# Shaping a minibinder against a Nocardia head-to-tail adaptor

A tryptophan sits on a strand of the target, the head-to-tail adaptor from Nocardia, where the first residues of an 84-residue minibinder run alongside it. The binder's first helix crosses the neighbouring nonpolar surface toward the target's C-terminal loop. All structures and binding outcomes described here are computed, and none has been measured.

Target sequence: MNRGEPLADPPAVLPPLAGTRELADYEAGSPELALHIANALVRDWCGWHIAPTVTETVVADGSGTAVLVLPTLHLLDVHTVTENGYPVDLERVRWTGSGYLRRDTSWTDCEGGVRVGITHGWPDPPPVVAAVVLGIAKRAKDTPATAIRARTAGPFSETLTTGPDGSIGGITLTATERDLLALYRIVAIA

Starting binder: SREDDESPEEQEIFRQIHQVHQAKSPEEFVEQAVKLVEAAKEYGIPLSELKDFFTDKKLEELIERRPEYAEDFEEILEARRRSR

Predicted structure:
């Protein structure tokens, strides 16, 4: 062991968003990376996490009506409600497992005006959701990394390889997968 | 307090209410609101039950943009007015 000249380096710049390990896993068709991508695509499409059961505070836009719709389709409990910074008496709030809160008076109409502490989400992923995730992950493993590198290496023709349908470097939900997820989606198609 | 005993029909209506609430354009809002009303009628859920999911302004917009559904949206609007 040599006694080198220790020198404290200054703080480094921001960490990279991806590193050489992630690139190597991508090029090798890593199942872990493929599943991570698939989970992210499904949750982003559906607009919420779906599973597992979690406790969190969500922010809802005020409805201006007697019903407030929360970003969940599987509500298990409501712990707190704050409207425009003021606590709301839970004894006057009724709620359903489908994720809406009802009371006798109108909710605020302010965007982001209601904060709700909830426990929600299925304990385990519904089987249809799991099947879609696995199907996407299988496609992600089968997409060759070399097609993506060829796209980035072609300075004037690379945009032609990224067509939204059947693009070689893109992983997206199919129309069939979107149909299968409809019962679990809370974000409308733009 | 939790309201129990949601029927499968009520659960489906609530999923469609989510789609109305999350619409990202006026055109999508109108399309989703029509689908919600059609589903409610198919399941035998009175349109007056939808009164608390819309404001008067939104219902008036729907009546103007889809006159072929005006009776349905007017029924909801009237239910809101009676409940005030």
């Amino acid at each position: 062991m040599n006694r080198g000249e220790p020198l404290a380096d200054p703080p480094a710049v921001l960490p990279p968003l991806a590193g050489t390990r992630e690139l190597a896993d991508y090029e090798a068709g890593s199942p872990e990376l493929a599943l991570h991508i698939a989970n992210a695509l499904v949750r982003d499409w559906c607009g919420w996490h779906i599973a597992p059961t979690v406790t969190e505070t969500v922010v809802a836009d005020g409805s201006g009506t007697a019903v407030l719709v929360l970003p969940t389709l599987h509500l298990l409990d409501v712990h707190t409600v704050t409207e425009n910074g003021y606590p709301v008496d839970l004894e006057r709030v009724r709620w359903t497992g489908s994720g809406y809160l009802r009371r006798d008076t109108s909710w605020t109409d302010c965007e982001g005006g209601v904060r709700v502490g909830i426990t929600h989400g299925w304990p385990d992923p519904p089987p249809v959701v799991a099947a879609v995730v696995l199907g996407i992950a299988k496609r992600a493993k089968d997409t060759p990394a070399t097609a993506i590198r060829a796209r980035t290496a072609g300075p004037f023709s690379e945009t032609l390889t990224t067509g939204p349908d059947g693009s070689i470097g893109g992983i997206t939900l199919t129309a069939t997968e979107r149909d299968l997820l409809a019962l679990y989606r809370i974000v409308a198609i733009a | 307090s939790r309201e129990d005993d949601e029927s499968p029909e009520e659960q489906e209506i609530f999923r469609q209410i989510h789609q109305v609430h999350q619409a990202k354009s006026p055109e999508e809002f109108v399309e989703q609101a029509v689908k919600l009303v059609e589903a409610a009628k198919e399941y035998g859920i009175p349109l007056s039950e939808l009164k608390d999911f819309f404001t008067d302004k939104k219902l008036e917009e729907l009546i103007e943009r889809r006159p072929e559904y005006a009776e349905d949206f007017e029924e909801i609007l009237e239910a809101r007015r009676r409940s005030r």

Every mutation is in the binder, and target residues are identified as such.

## 1. p.Phe53Asn

Binding is examined for the p.Phe53Asn variant, and the predicted result is a loss relative to the starting design. Phe53, in helix 3, rests against target Val67, whereas the asparagine variant cannot be placed reliably on the target. A small polar amide is probably a poor substitute for a ring covering a nonpolar side chain.

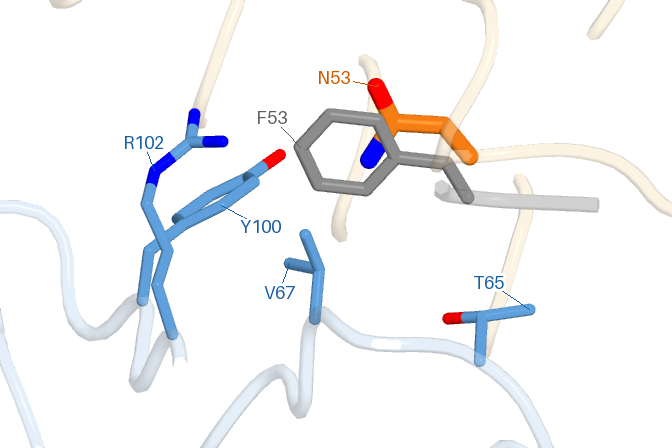
The p.Phe53Asn site near target Val67 and Tyr100, with the old side chain gray, the new one orange and target residues blue. Here and below, any dashes link polar atoms that lie close in one sampled model; the text goes by what most predictions agree on, which may be fewer bonds.

## 2. p.Arg15Glu

With p.Arg15Glu installed, the design is predicted to be an inferior binder. Arg15, in helix 1, lies against target Leu183; with glutamate, the binding position becomes uncertain. Arginine's long hydrocarbon stem can cover a leucine while its charge stays in water, which the shorter, negative glutamate may not manage.

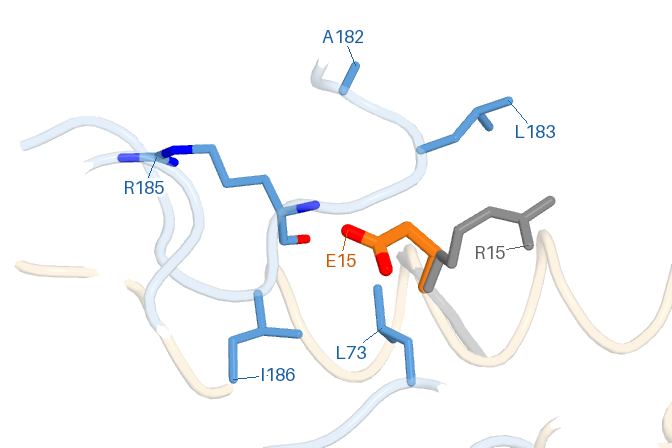
The p.Arg15Glu variant laid onto the earlier design's pose, near target Leu73 and Leu183.

## 3. p.Ile17Glu

When p.Ile17Glu is introduced, the modelled complex is weaker. Ile17, in helix 1, only grazes target Val69, yet the variant has no dependable binding position. So slight a contact explains little, although a charge in this nonpolar setting may be costly.

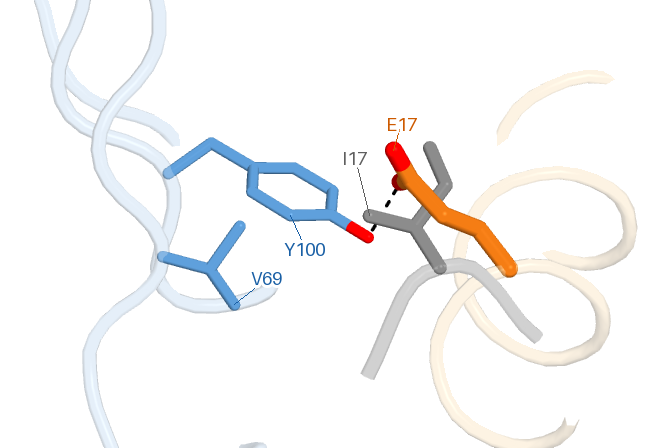
The p.Ile17Glu site with target Val69 and Tyr100.

## 4. p.Gln22Leu

If we introduce p.Gln22Leu, predicted binding holds steady. This helix 1 position trades contact with target Val187 for target Ile186, while binder Asp52 loses touch with target Val67. Swapping one nonpolar partner for another apparently adds little, and the starting design stays.

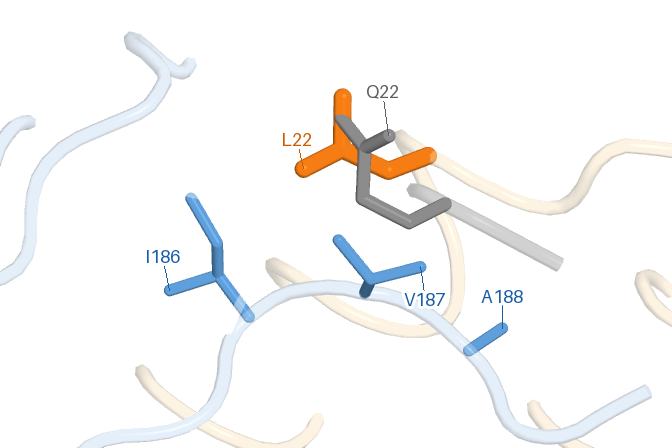
The p.Gln22Leu site with target Ile186 and Val187.

## 5. p.Gln19Tyr

Against the starting design, p.Gln19Tyr is predicted to win on binding by a large margin. Gln19, in helix 1, merely brushes target Arg185 and Ala188, but tyrosine settles against target Ile186, Val187 and Ala188. The broad ring plausibly buries a nonpolar stretch that glutamine leaves exposed. Binder His18 also gains a hydrogen bond to the backbone of target Ser98, and binder Gln32 meets target Ala188. This becomes the best design so far.

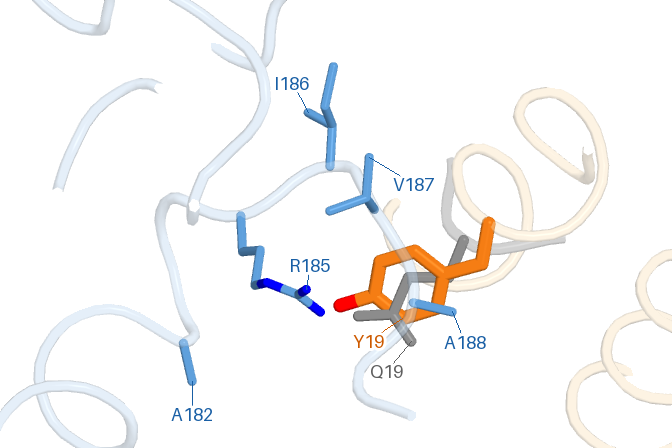
The p.Gln19Tyr site with target Arg185, Ile186, Val187 and Ala188.

## 6. p.Phe14Tyr

For p.Phe14Tyr, the computed result is parity with the best design so far. Both rings, on helix 1, contact target Ser98 and Tyr100, and tyrosine adds a hydrogen bond to the latter. A new hydrogen bond may only repay the cost of removing water from its partners. Phe14 stays.

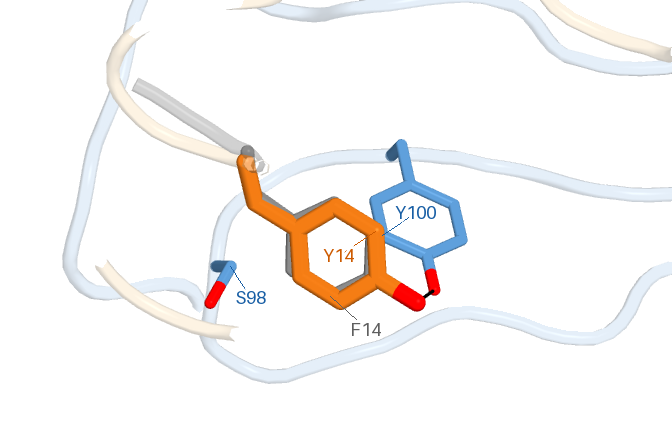
The p.Phe14Tyr site with target Ser98 and Tyr100.

## 7. p.Ser1Gly

With p.Ser1Gly installed, the design is expected to be an equivalent binder. Either residue forms backbone hydrogen bonds with target Val93 and Trp95. Such pairing needs no side chain, which likely explains the indifference, and Ser1 remains.

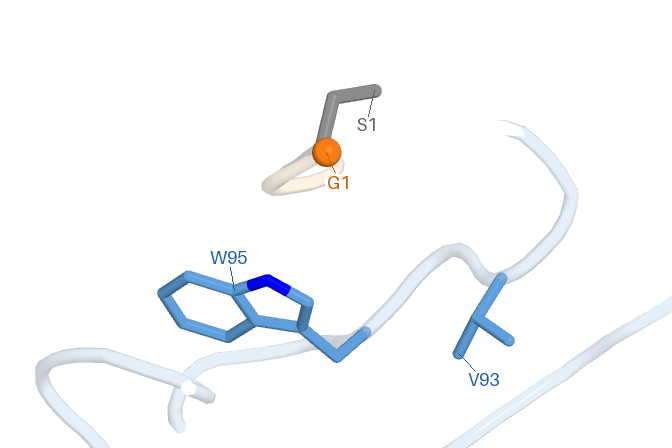
The p.Ser1Gly site with target Val93 and Trp95.

## 8. p.Glu3Tyr

When p.Glu3Tyr is introduced, the modelled complex is about as tight as before. In the N-terminal loop, tyrosine gives up the salt bridge to target Arg94 but spreads over target Arg94, Trp95, Thr96 and Arg102. Backbone pairing with target Trp95 persists. Added surface seems to offset the lost charge pair, and Glu3 is retained.

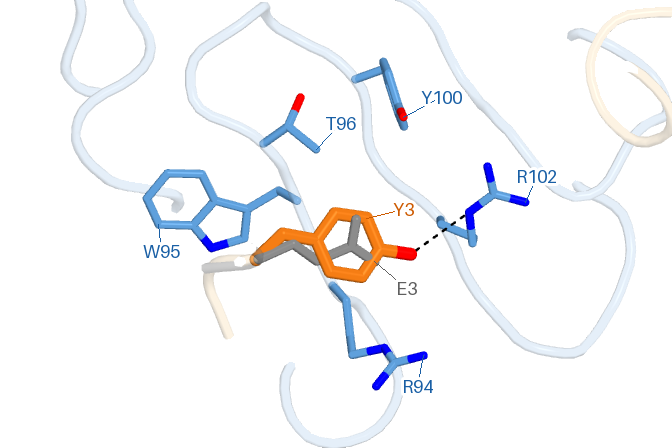
The p.Glu3Tyr site with target Arg94, Trp95, Thr96 and Arg102.

## 9. p.His18Phe

If we introduce p.His18Phe, predicted binding is far looser. His18, in helix 1, nestles among target Val69, Leu73 and Ile186 while hydrogen bonding to the backbone of target Thr72 and Ser98. The phenylalanine variant finds no reliable placement. Its larger ring lacks histidine's nitrogens, so it probably leaves buried backbone groups without partners.

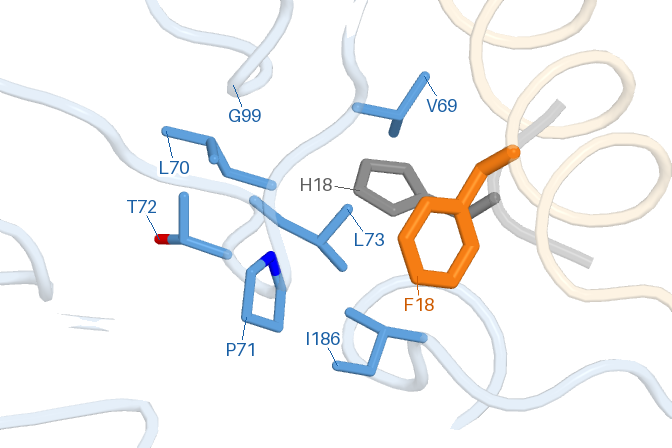
The p.His18Phe site with target Val69, Thr72, Leu73 and Ile186.

## 10. p.Phe53Leu + p.Phe54His + p.Thr55Asp

Against the best design so far, p.Phe53Leu + p.Phe54His + p.Thr55Asp is predicted to lose on binding. Phe53 covers target Val67 and Tyr100, whereas leucine only skims target Thr65 and Val67. In the following loop, residue 54 stays marginal and residue 55 loosens its contact with target Gly64. Binder Asp52 also loses its salt bridge to target Arg102. The missing ring is a plausible cause, but this step cannot separate the mutations.

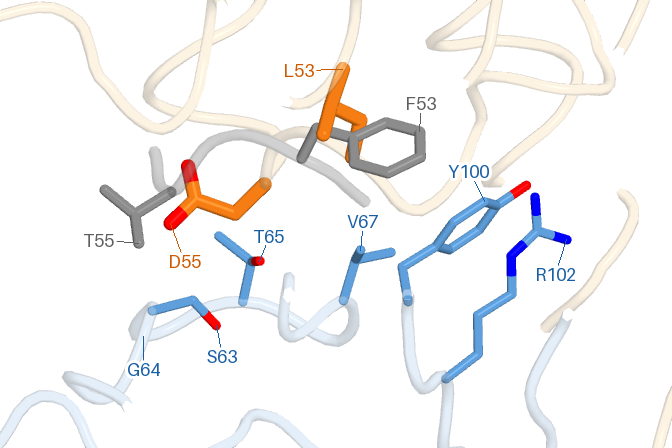
The p.Phe53Leu and p.Thr55Asp sites with target Gly64, Thr65, Val67 and Tyr100.

## 11. p.Phe14Ile + p.Ile17Val + p.Gln32Met

For p.Phe14Ile + p.Ile17Val + p.Gln32Met, the computed result is a gain in binding, and all three are carried forward. Each keeps its predecessor's target partners: Ser98 and Tyr100 for Ile14, faintly Val69 for Val17, and Ala188 for Met32 in helix 2. Binder Tyr19 gains a hydrogen bond to the backbone of target Arg185. However, binder His18 loses target Leu73 and its bond to target Ser98, and binder Glu3 loses target Thr96. These mixed changes single out no mutation.

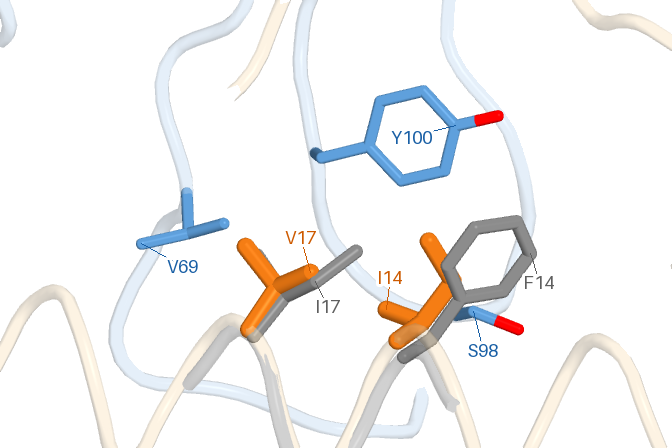
The p.Phe14Ile and p.Ile17Val sites with target Val69, Ser98 and Tyr100.

## 12. p.Phe54His

With p.Phe54His installed alone, the design is predicted to bind equally well and is not adopted. Either ring only grazes target Thr65, so its chemistry probably matters little. Nearby, binder Asp52 replaces Phe53 against target Val67, and small gains appear at binder Asp5 and Gln22, without net benefit.

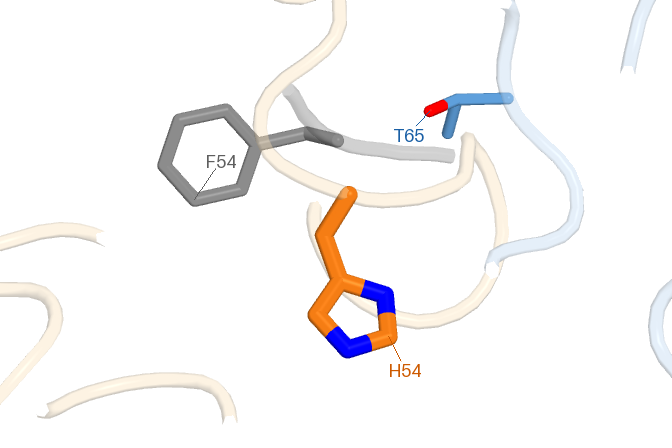
The p.Phe54His site with target Thr65.

## 13. p.Met32Gln

When p.Met32Gln restores the original residue, the modelled complex is essentially no different in strength. Contact with target Ala188 fades to a light touch, suggesting that methionine contributes little to the gain in step 11. Met32 nevertheless stays.

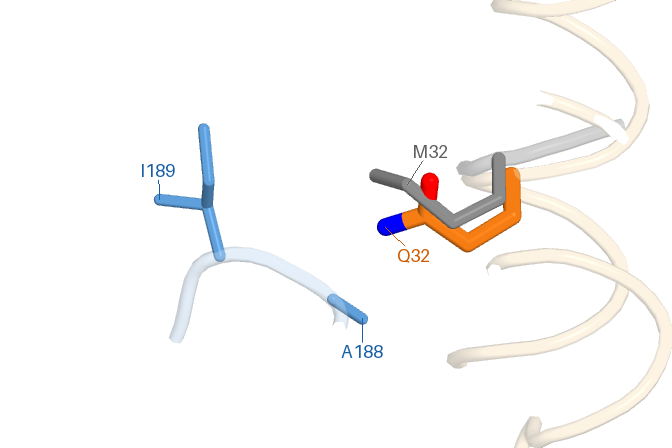
The p.Met32Gln site with target Ala188 and Ile189.

## 14. p.Gln22Arg

If we introduce p.Gln22Arg, predicted binding is tighter, and the mutation is kept. Gln22 hardly reaches target Ile186 in this design, but arginine lies against it, and binder His18 regains target Leu73. Leucine also reached that isoleucine in step 4 without benefit, so arginine's length or polar tip may make the difference.

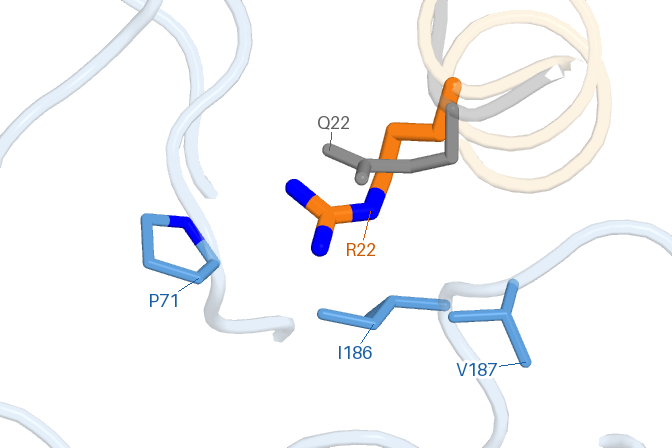
The p.Gln22Arg site with target Pro71, Ile186 and Val187.

## 15. p.Ile14Tyr

Against the best design so far, p.Ile14Tyr is expected to lose on binding. Tyrosine keeps target Tyr100 and forms a backbone hydrogen bond with it, but abandons target Ser98; binder Glu3 regains target Thr96. Since tyrosine matched phenylalanine in step 6, the compact isoleucine may fit here better than either ring.

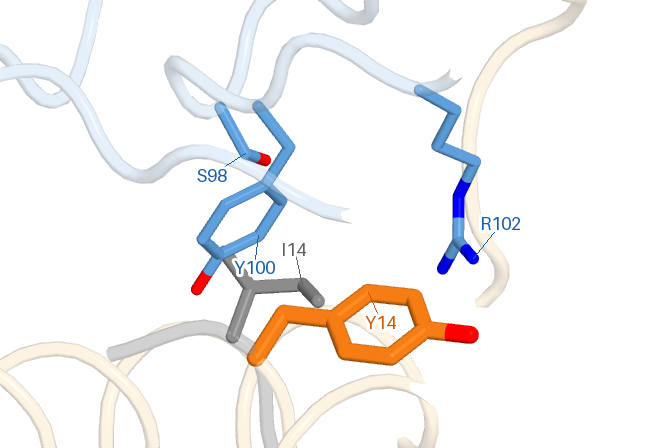
The p.Ile14Tyr site with target Ser98 and Tyr100.

## 16. p.Ala39Leu

For p.Ala39Leu, the computed result is a gain in binding, and leucine is carried forward. Neither residue at this helix 2 position makes steady contact with the target, so contacts do not explain the outcome. Leucine might brace the binder's own fold.

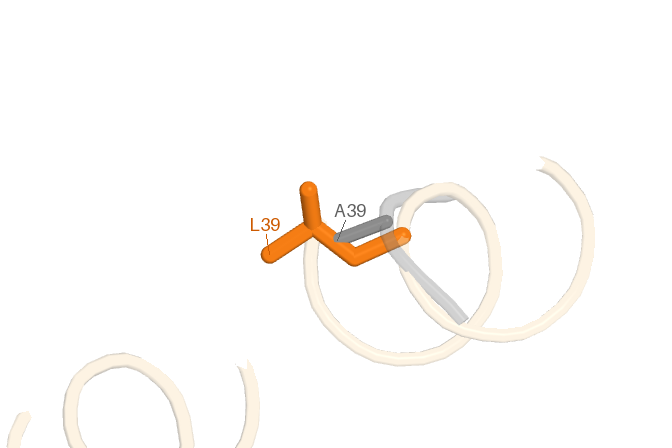
The p.Ala39Leu site, with no target residue close enough to be drawn.

## 17. p.Met32Phe

With p.Met32Phe installed, the design is predicted to be an equivalent binder. The ring keeps target Ala188 and adds target Ala190, which binder Glu28 now touches too. The target's chain end may be too mobile to reward extra contact, and Met32 remains.

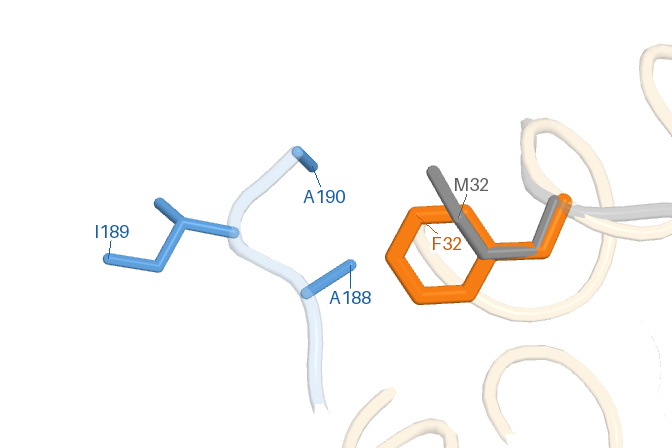
The p.Met32Phe site with target Ala188, Ile189 and Ala190.

## 18. p.Thr55Asp

When p.Thr55Asp is introduced alone, modelled binding is about the same, so Thr55 stays. Contact with target Gly64 dwindles to a brush with it and target Thr65, while binder Asp52 gains a backbone hydrogen bond to target Ala66. Together with step 12, this points to p.Phe53Leu as the likely liability in step 10, although the backgrounds differ.

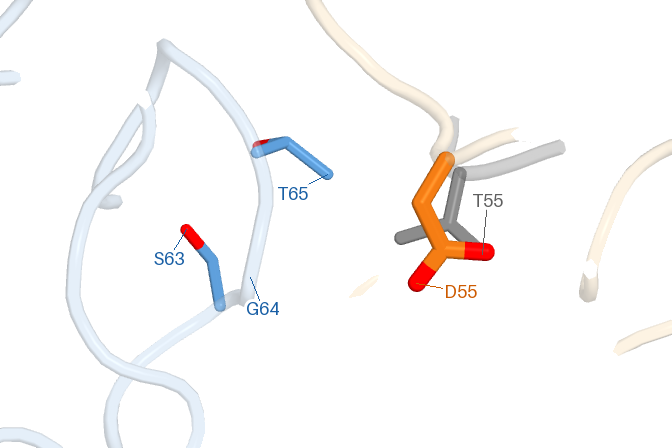
The p.Thr55Asp site with target Gly64 and Thr65.

## What the target favors

The best design overall comes from step 16 and carries p.Phe14Ile + p.Ile17Val + p.Gln19Tyr + p.Gln22Arg + p.Gln32Met + p.Ala39Leu. It is predicted to bind far better than the starting design, with a confidently modelled interface.

Final binder: SREDDESPEEQEIIRQVHYVHRAKSPEEFVEMAVKLVELAKEYGIPLSELKDFFTDKKLEELIERRPEYAEDFEEILEARRRSR

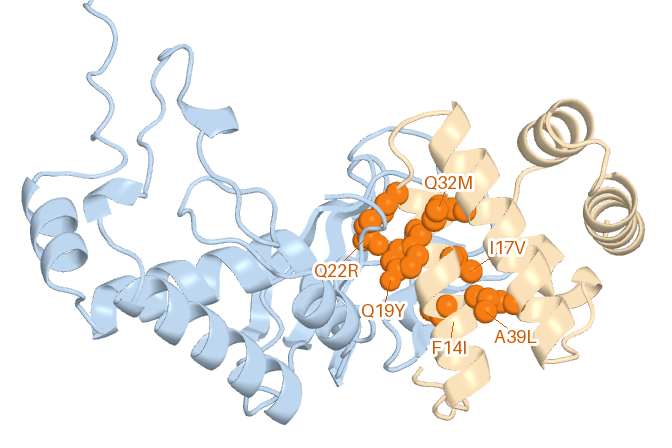
The whole final complex, with the target pale blue, the binder pale orange and side chains that differ from the start as orange spheres.

The predictions favor an interface centred on binder helix 1. Position 18 wants a ring that can hydrogen bond to the target backbone, as histidine does. Position 19 favors tyrosine across target Ile186 to Ala188. Arginine suits position 15, over target Leu73 and Leu183, and position 22, where it meets target Ile186 and, in the final model, hydrogen bonds to the backbone of target Leu70. Compact nonpolar residues suit positions 14 and 17.

Beyond that helix, the predictions favor phenylalanine at position 53 near target Val67 and leucine at position 39, away from the interface. The N-terminus pairs with target Trp95 through its backbone, and positions 1, 3, 32, 54 and 55 tolerate the single mutations tried. The choices to avoid are glutamate at 15 or 17, phenylalanine at 18, tyrosine in place of Ile14, and asparagine or probably leucine at 53.